Side-chain replacements in a minibinder against a Parvarchaeum TOPRIM domain protein

Target, a TOPRIM domain protein from Parvarchaeum: MNRKCLGEIVKDIRNNSQDSVIIVEGKRDKNALRNVGISCPSIIQVSYKNNNQIYNEVLSYNREKVILMYDNDRTGETKYFKLKRFFEGLGMNLLDYRRALKNAGITYIEEIDDHLAH

Starting minibinder: SKEEREEIVREMEETLEKIEKLGNEEATKFYQLKLDRVRKHENAPVEDLREILEDFKRTLEEEEKKQ

Backbone model:
Amino acid sequence: MNRKCLGEIVKDIRNNSQDSVIIVEGKRDKNALRNVGISCPSIIQVSYKNNNQIYNEVLSYNREKVILMYDNDRTGETKYFKLKRFFEGLGMNLLDYRRALKNAGITYIEEIDDHLAH
Amino acid sequence: SKEEREEIVREMEETLEKIEKLGNEEATKFYQLKLDRVRKHENAPVEDLREILEDFKRTLEEEEKKQ
Repeated sequence: MNRKCLGEIVKDIRNNSQDSVIIVEGKRDKNALRNVGISCPSIIQVSYKNNNQIYNEVLSYNREKVILMYDNDRTGETKYFKLKRFFEGLGMNLLDYRRALKNAGITYIEEIDDHLAH
Repeated sequence: SKEEREEIVREMEETLEKIEKLGNEEATKFYQLKLDRVRKHENAPVEDLREILEDFKRTLEEEEKKQ
């Protein structure tokens, strides 16, 4: 079975972004998503925020779906699973693209626009 | 534990009542929403609930300073 290509993954994220809050670590990640057409106002940068601060921001958008866009390195994985556990314990609906992005060759979210442009 | 969870939820309830008496309707509505979600999702780890309780308490302190 062939895995999804990066373009298909980005299209799916773009389609779901209209009803989701998207969580990225920093500004370069947010810019990369916008460069590939994921430009909803509910993209939250979470560097230096604890899980409850992130949760409060997510709740302020009044959306039921959340997409966690952390880097696929060790540090990003740790942050991802901690926040995933926190949100799942409170009944948030998480859309998970982590494995698909890794299989498409993405380690750092800020790389997505470069990979897709070629 | 369920006992630890129930104690934390009770403290959230008590803290929210104090926030409500101070008159900030927007904060009351927001923290009522958070309390309702905690009550609905019984599987949340206790350590996460303690983080949320600290947020309730910090907000109460901030509202008290406005008096």

Every structure and binding outcome described here is a computational prediction, and none has been measured.

1. When T59V is introduced into the starting binder, the predicted complex is tighter. Neither Thr59 nor Val59, in helix 3, makes steady contact with the target, so the contacts do not explain the gain. This candidate becomes the template, the best design so far, on which further replacements are made and judged.

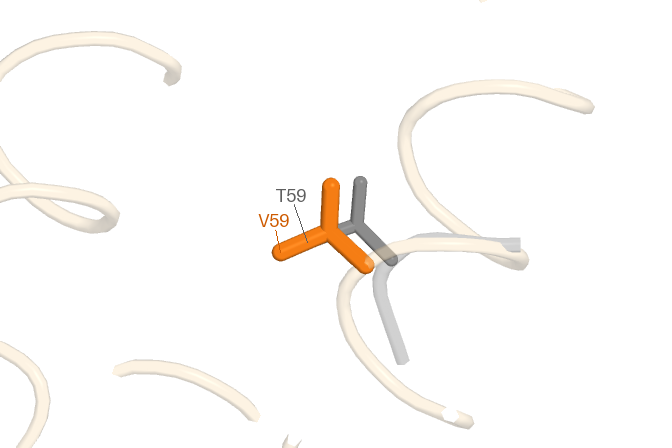
T59V, with no target residue near enough to draw; close-ups show the old side chain in gray, the new one in orange and target residues in blue. The close-ups each come from a single predicted structure, whose polar contacts are dashed; some don't hold up in repeat predictions, and the text doesn't count them.

2. Against the target, L33K makes for a much worse predicted binder. Leu33, in helix 2, has no steady target contact, whereas Lys33 hydrogen-bonds to the target's Asn62 and Leu59 backbone. The added bonds do not translate into a gain, and the template keeps leucine.

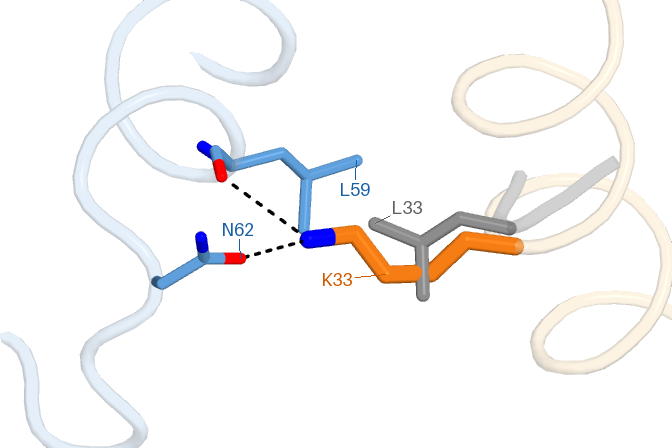
L33K with target Leu59 and Asn62.

3. In predicted binding, R37M is a large step backward from the template. Arg37, in helix 2, lies against target Tyr55, Leu90 and Met92 and hydrogen-bonds to the Leu90 backbone. With methionine, the binder cannot be placed reliably. Methionine is long but lacks the charged, hydrogen-bonding tip, which suggests that nonpolar bulk is insufficient here.

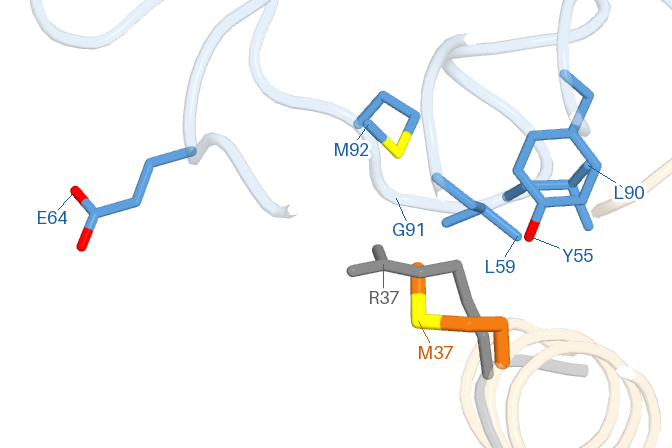
R37M with target Tyr55, Leu59, Glu64, Leu90, Gly91 and Met92.

4. With R37A, the modelled complex is much weaker. Alanine only grazes target Tyr55 and Leu90 and cannot supply arginine's hydrogen bond. Binder Glu51 also trades a hydrogen bond to the target's Asn52 backbone for contact with Asn50. Losing both reach and polarity is the likely cost, and Arg37 stays.

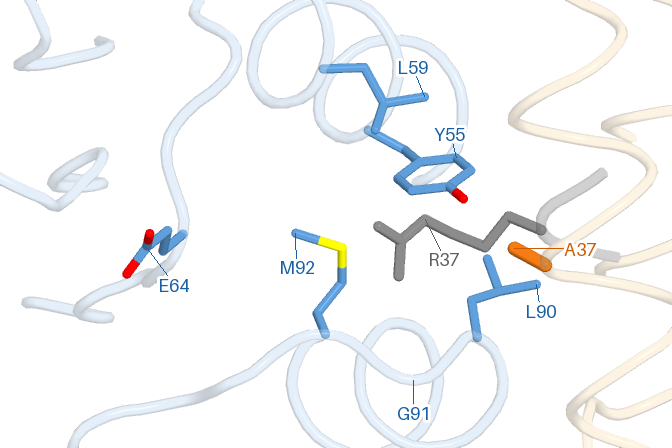
R37A with target Tyr55, Leu59, Glu64, Leu90, Gly91 and Met92.

5. Together, F30T and E47Y make for a far poorer predicted binder, with no reliable docking arrangement. In the template, Phe30 of helix 2 rests on target Asn56 and Leu59, and Glu47 of helix 3 forms a salt bridge with target Arg85. The pair removes an aromatic surface and a complementary charge, and either loss could be responsible.

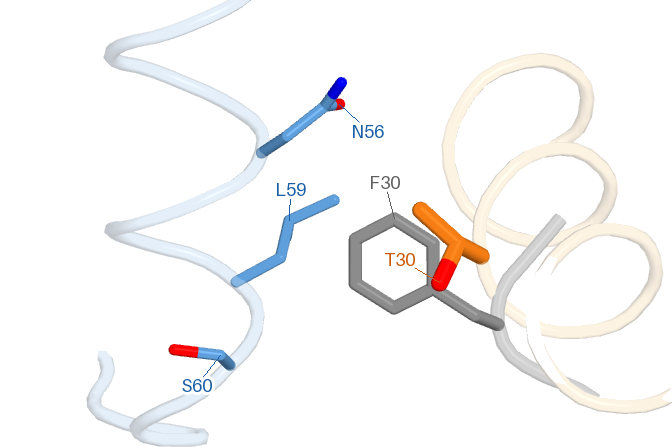
F30T with target Asn56, Leu59 and Ser60.

6. In expected binding, F30R with A44R falls far below the template, and the binder's position is again uncertain. One arginine replaces the ring covering target Asn56 and Leu59. The other replaces a small loop residue lying against target Gly89. Charge beside the leucine or crowding at the loop could each be unfavorable, and the candidate is dropped.

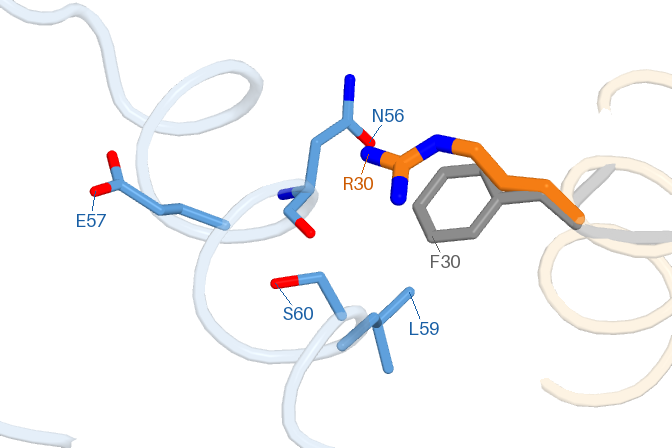
F30R laid onto the template's pose, with target Asn56, Glu57, Leu59 and Ser60.

7. When H41Y and E54R are introduced, the predicted complex is weaker. In the binder's loop, Tyr41 preserves histidine's contact with target Leu90 and Gly91 but loses its hydrogen bond to the Leu90 backbone. Binder Arg37 also loses its packing against target Tyr55 and Leu90. Position 54, in helix 3, has no steady contact in either form. The changes point toward H41Y without isolating it, and neither replacement is kept.

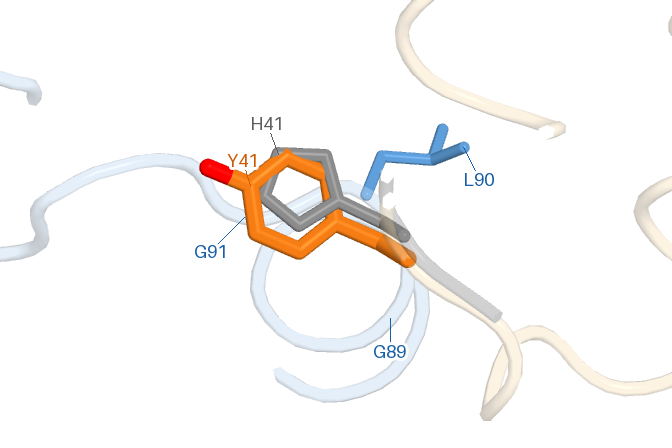
H41Y with target Gly89, Leu90 and Gly91.

8. Combining A27V and I52F makes for a better predicted binder. Position 27, in helix 2, stays clear of the target. In helix 3, Ile52 touches target Phe86 and Leu90, while the larger Phe52 also reaches Asn52 and Tyr55. Binder Leu33 now meets target Leu59, and binder Ala44 gains contact with Leu90 and a backbone-to-backbone hydrogen bond with Gly89. Binder Arg37, however, loses its packing against target Tyr55 and Leu90 and its bond to the Leu90 backbone. Fuller coverage of a largely hydrophobic patch plausibly helps, although I52F is not tested alone. Both replacements enter the template.

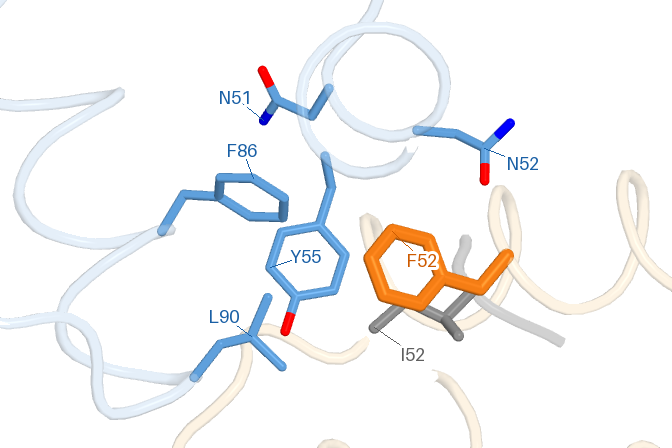
I52F with target Asn51, Asn52, Tyr55, Phe86 and Leu90.

9. In modelled binding, D48S with E51Y is a major setback, leaving no dependable placement on the target. In the template's helix 3, Asp48 hydrogen-bonds to target Asn51 and lies against it and Phe86, while Glu51 touches target Asn50. Two carboxylates are removed beside an asparagine-rich stretch, and their contributions cannot be separated.

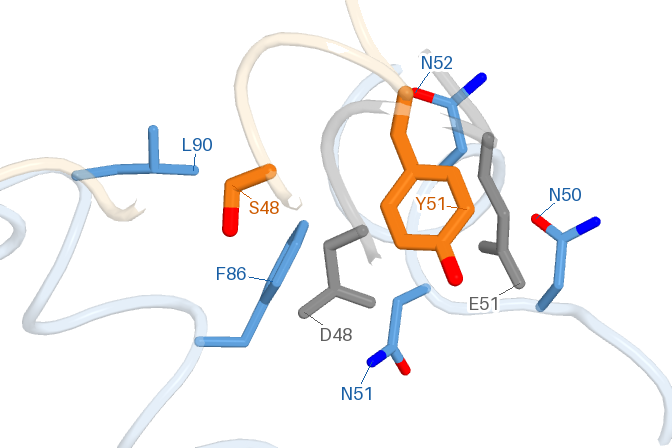
D48S and E51Y with target Asn50, Asn51, Asn52, Phe86 and Leu90.

10. When F30I and E51Q are introduced, the computed complex is much weaker and its geometry uncertain. Isoleucine is hydrophobic but lacks the flat ring that covers target Asn56 and Leu59. Glutamine keeps glutamate's length beside target Asn50 but not its charge. Either difference may matter, and the template stands.

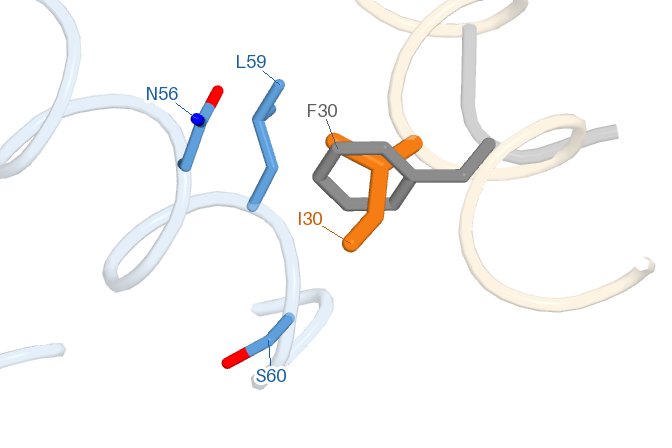
F30I with target Asn56, Leu59 and Ser60.

11. R37H makes for a much worse predicted binder, which again cannot be positioned with confidence. In the current template, Arg37 only brushes target Tyr55, Leu59, Glu64, Leu90 and Met92, so these light contacts understate its importance. Histidine is shorter and mostly neutral. Taken with methionine and alanine, it suggests a need for a long, positive side chain near the target's Glu64.

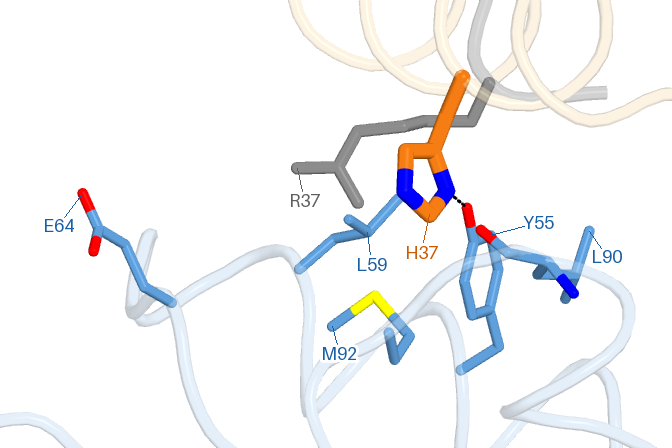
R37H with target Tyr55, Leu59, Glu64, Leu90 and Met92.

12. In predicted binding, E51N is a large loss relative to the template. Glu51 touches target Asn50, whereas the shorter, neutral Asn51 makes no steady contact. Binder Arg37 regains contact with target Leu90, without rescuing the candidate. This single replacement suggests that glutamate's reach, its charge or both matter more than its modest contact implies.

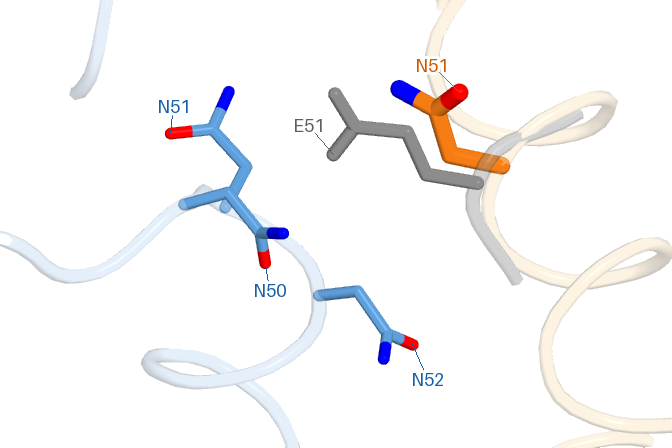
E51N with target Asn50, Asn51 and Asn52.

13. When L33K and E42K are introduced together, the predicted complex is tighter. Lys33 lies against target Leu59, as leucine does. In the loop, Glu42 has no steady contact, and Lys42 just reaches target Gly89. Binder Arg37 gains a salt bridge with target Glu64 and a hydrogen bond to the Leu90 backbone, and packs against Leu90, which may underlie the improvement. Because L33K fares badly in candidate 2, its effect seems to depend on E42K or on the replacements from candidate 8. Both lysines join the template.

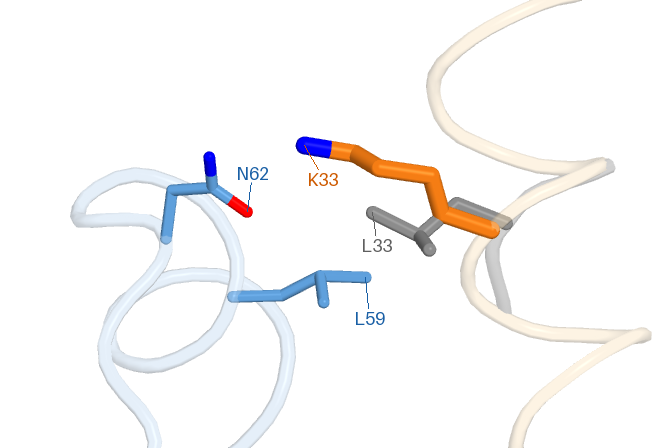
L33K with target Leu59 and Asn62.

14. Pairing N43P with E51Q makes for a far weaker predicted binder. Pro43 gives up asparagine's faint contact with target Gly89, while Gln51 skims target Asn50 and Asn52 much as glutamate does. Binder Ala44 loses its backbone bond to target Gly89, and both it and binder Arg37 lose their packing against Leu90. Proline may distort the loop, but the lost charge at position 51 could also contribute.

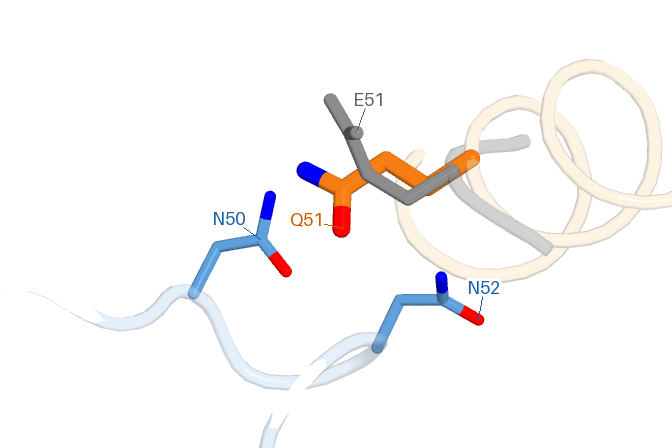
E51Q with target Asn50 and Asn52.

15. In expected binding, F30S with K42E is a long step backward, and no trustworthy pose emerges. Small, polar serine cannot cover target Asn56 and Leu59 as phenylalanine does, and K42E restores the loop's original negative charge near target Gly89. Every candidate lacking Phe30 fares similarly, which implicates the ring, although each carries a second replacement.

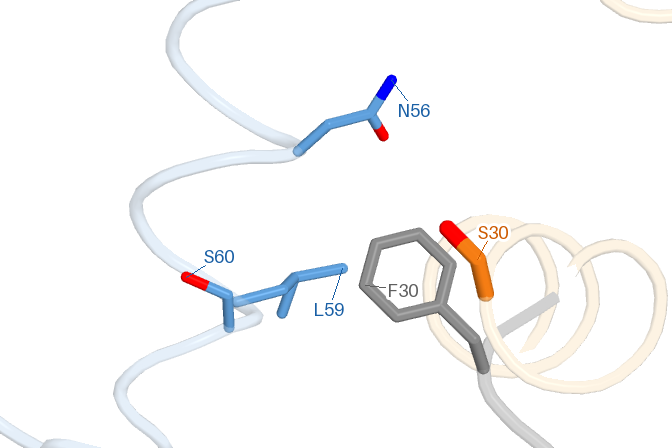
F30S with target Asn56, Leu59 and Ser60.

16. With A44H, the modelled complex is much weaker. His44 still touches target Leu90 and hydrogen-bonds to the Gly89 backbone, but alanine's backbone-to-backbone bond is gone. Binder Arg37 gains a hydrogen bond to target Tyr55, and binder Glu51 gains one to Asn50 and contact with Asn52. However, binder Arg37, Pro45 and Asp48 respectively lose packing with target Leu90, contact with Arg85 and a hydrogen bond to Asn51. The larger side chain probably shifts a closely fitted loop, so Ala44 stays.

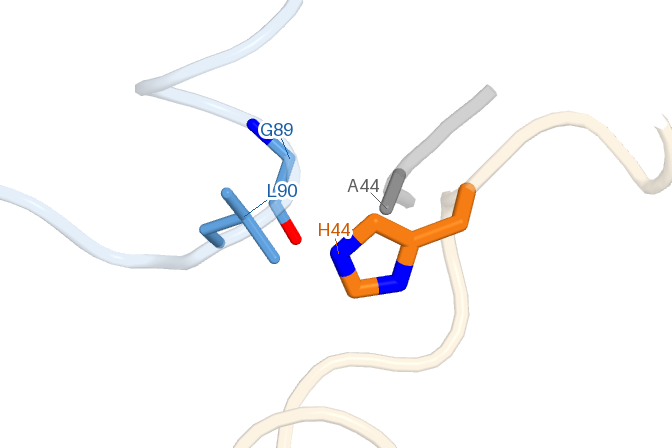
A44H with target Gly89 and Leu90.

17. E62Q makes for an essentially unchanged predicted binder. Neither side chain at this helix 3 position contacts the target steadily, consistent with its charge mattering little. The template is retained.

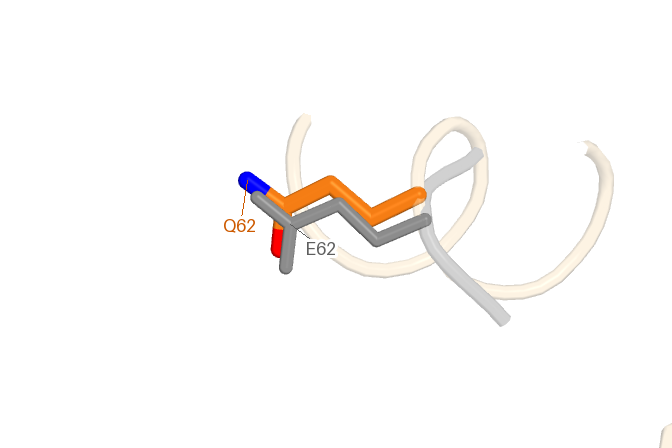
E62Q, with no target residue near enough to draw.

The best design overall is candidate 13, which carries A27V, L33K, E42K, I52F and T59V. It has a confidently modelled interface and is predicted to bind far better than the starting design.

Its sequence is: SKEEREEIVREMEETLEKIEKLGNEEVTKFYQKKLDRVRKHKNAPVEDLREFLEDFKRVLEEEEKKQ

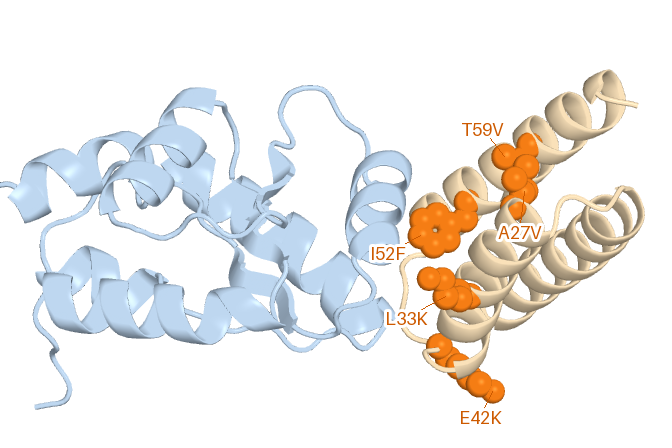
The whole final complex, with the target in pale blue, the binder in pale orange and side chains that differ from the start as orange spheres.

Against this target, the predictions favor nonpolar coverage bordered by specific polar contacts. On binder helix 2, they favor aromatic Phe30 over target Asn56 and Leu59, and long, positive Arg37 reaching target Glu64 and the Leu90 backbone. Binder Lys34, never varied, hydrogen-bonds to target Asn52 and Asn56 and lies against Tyr55 and Leu59. Lysine at binder position 33 is favored only alongside other replacements.

In the binder's loop, the preferred arrangement has His41 against target Leu90 and Gly91, and small Ala44 bonded through its backbone to Gly89. On helix 3, it has aromatic Phe52 across target Tyr55, Phe86 and Leu90. Acidic binder residues face the target's asparagines: Asp48 at Asn51, Glu51 near Asn50, and the unvaried Asp55 at Asn52 and Asn56.

The predictions most directly disfavor replacing binder Arg37, enlarging Ala44, and exchanging Glu51 for a shorter, neutral residue. On evidence from paired replacements only, they also argue against losing binder Phe30, His41 or Asp48, or placing proline at position 43. An added hydrogen bond does not by itself signal better predicted binding, particularly when it comes at the expense of the existing fit.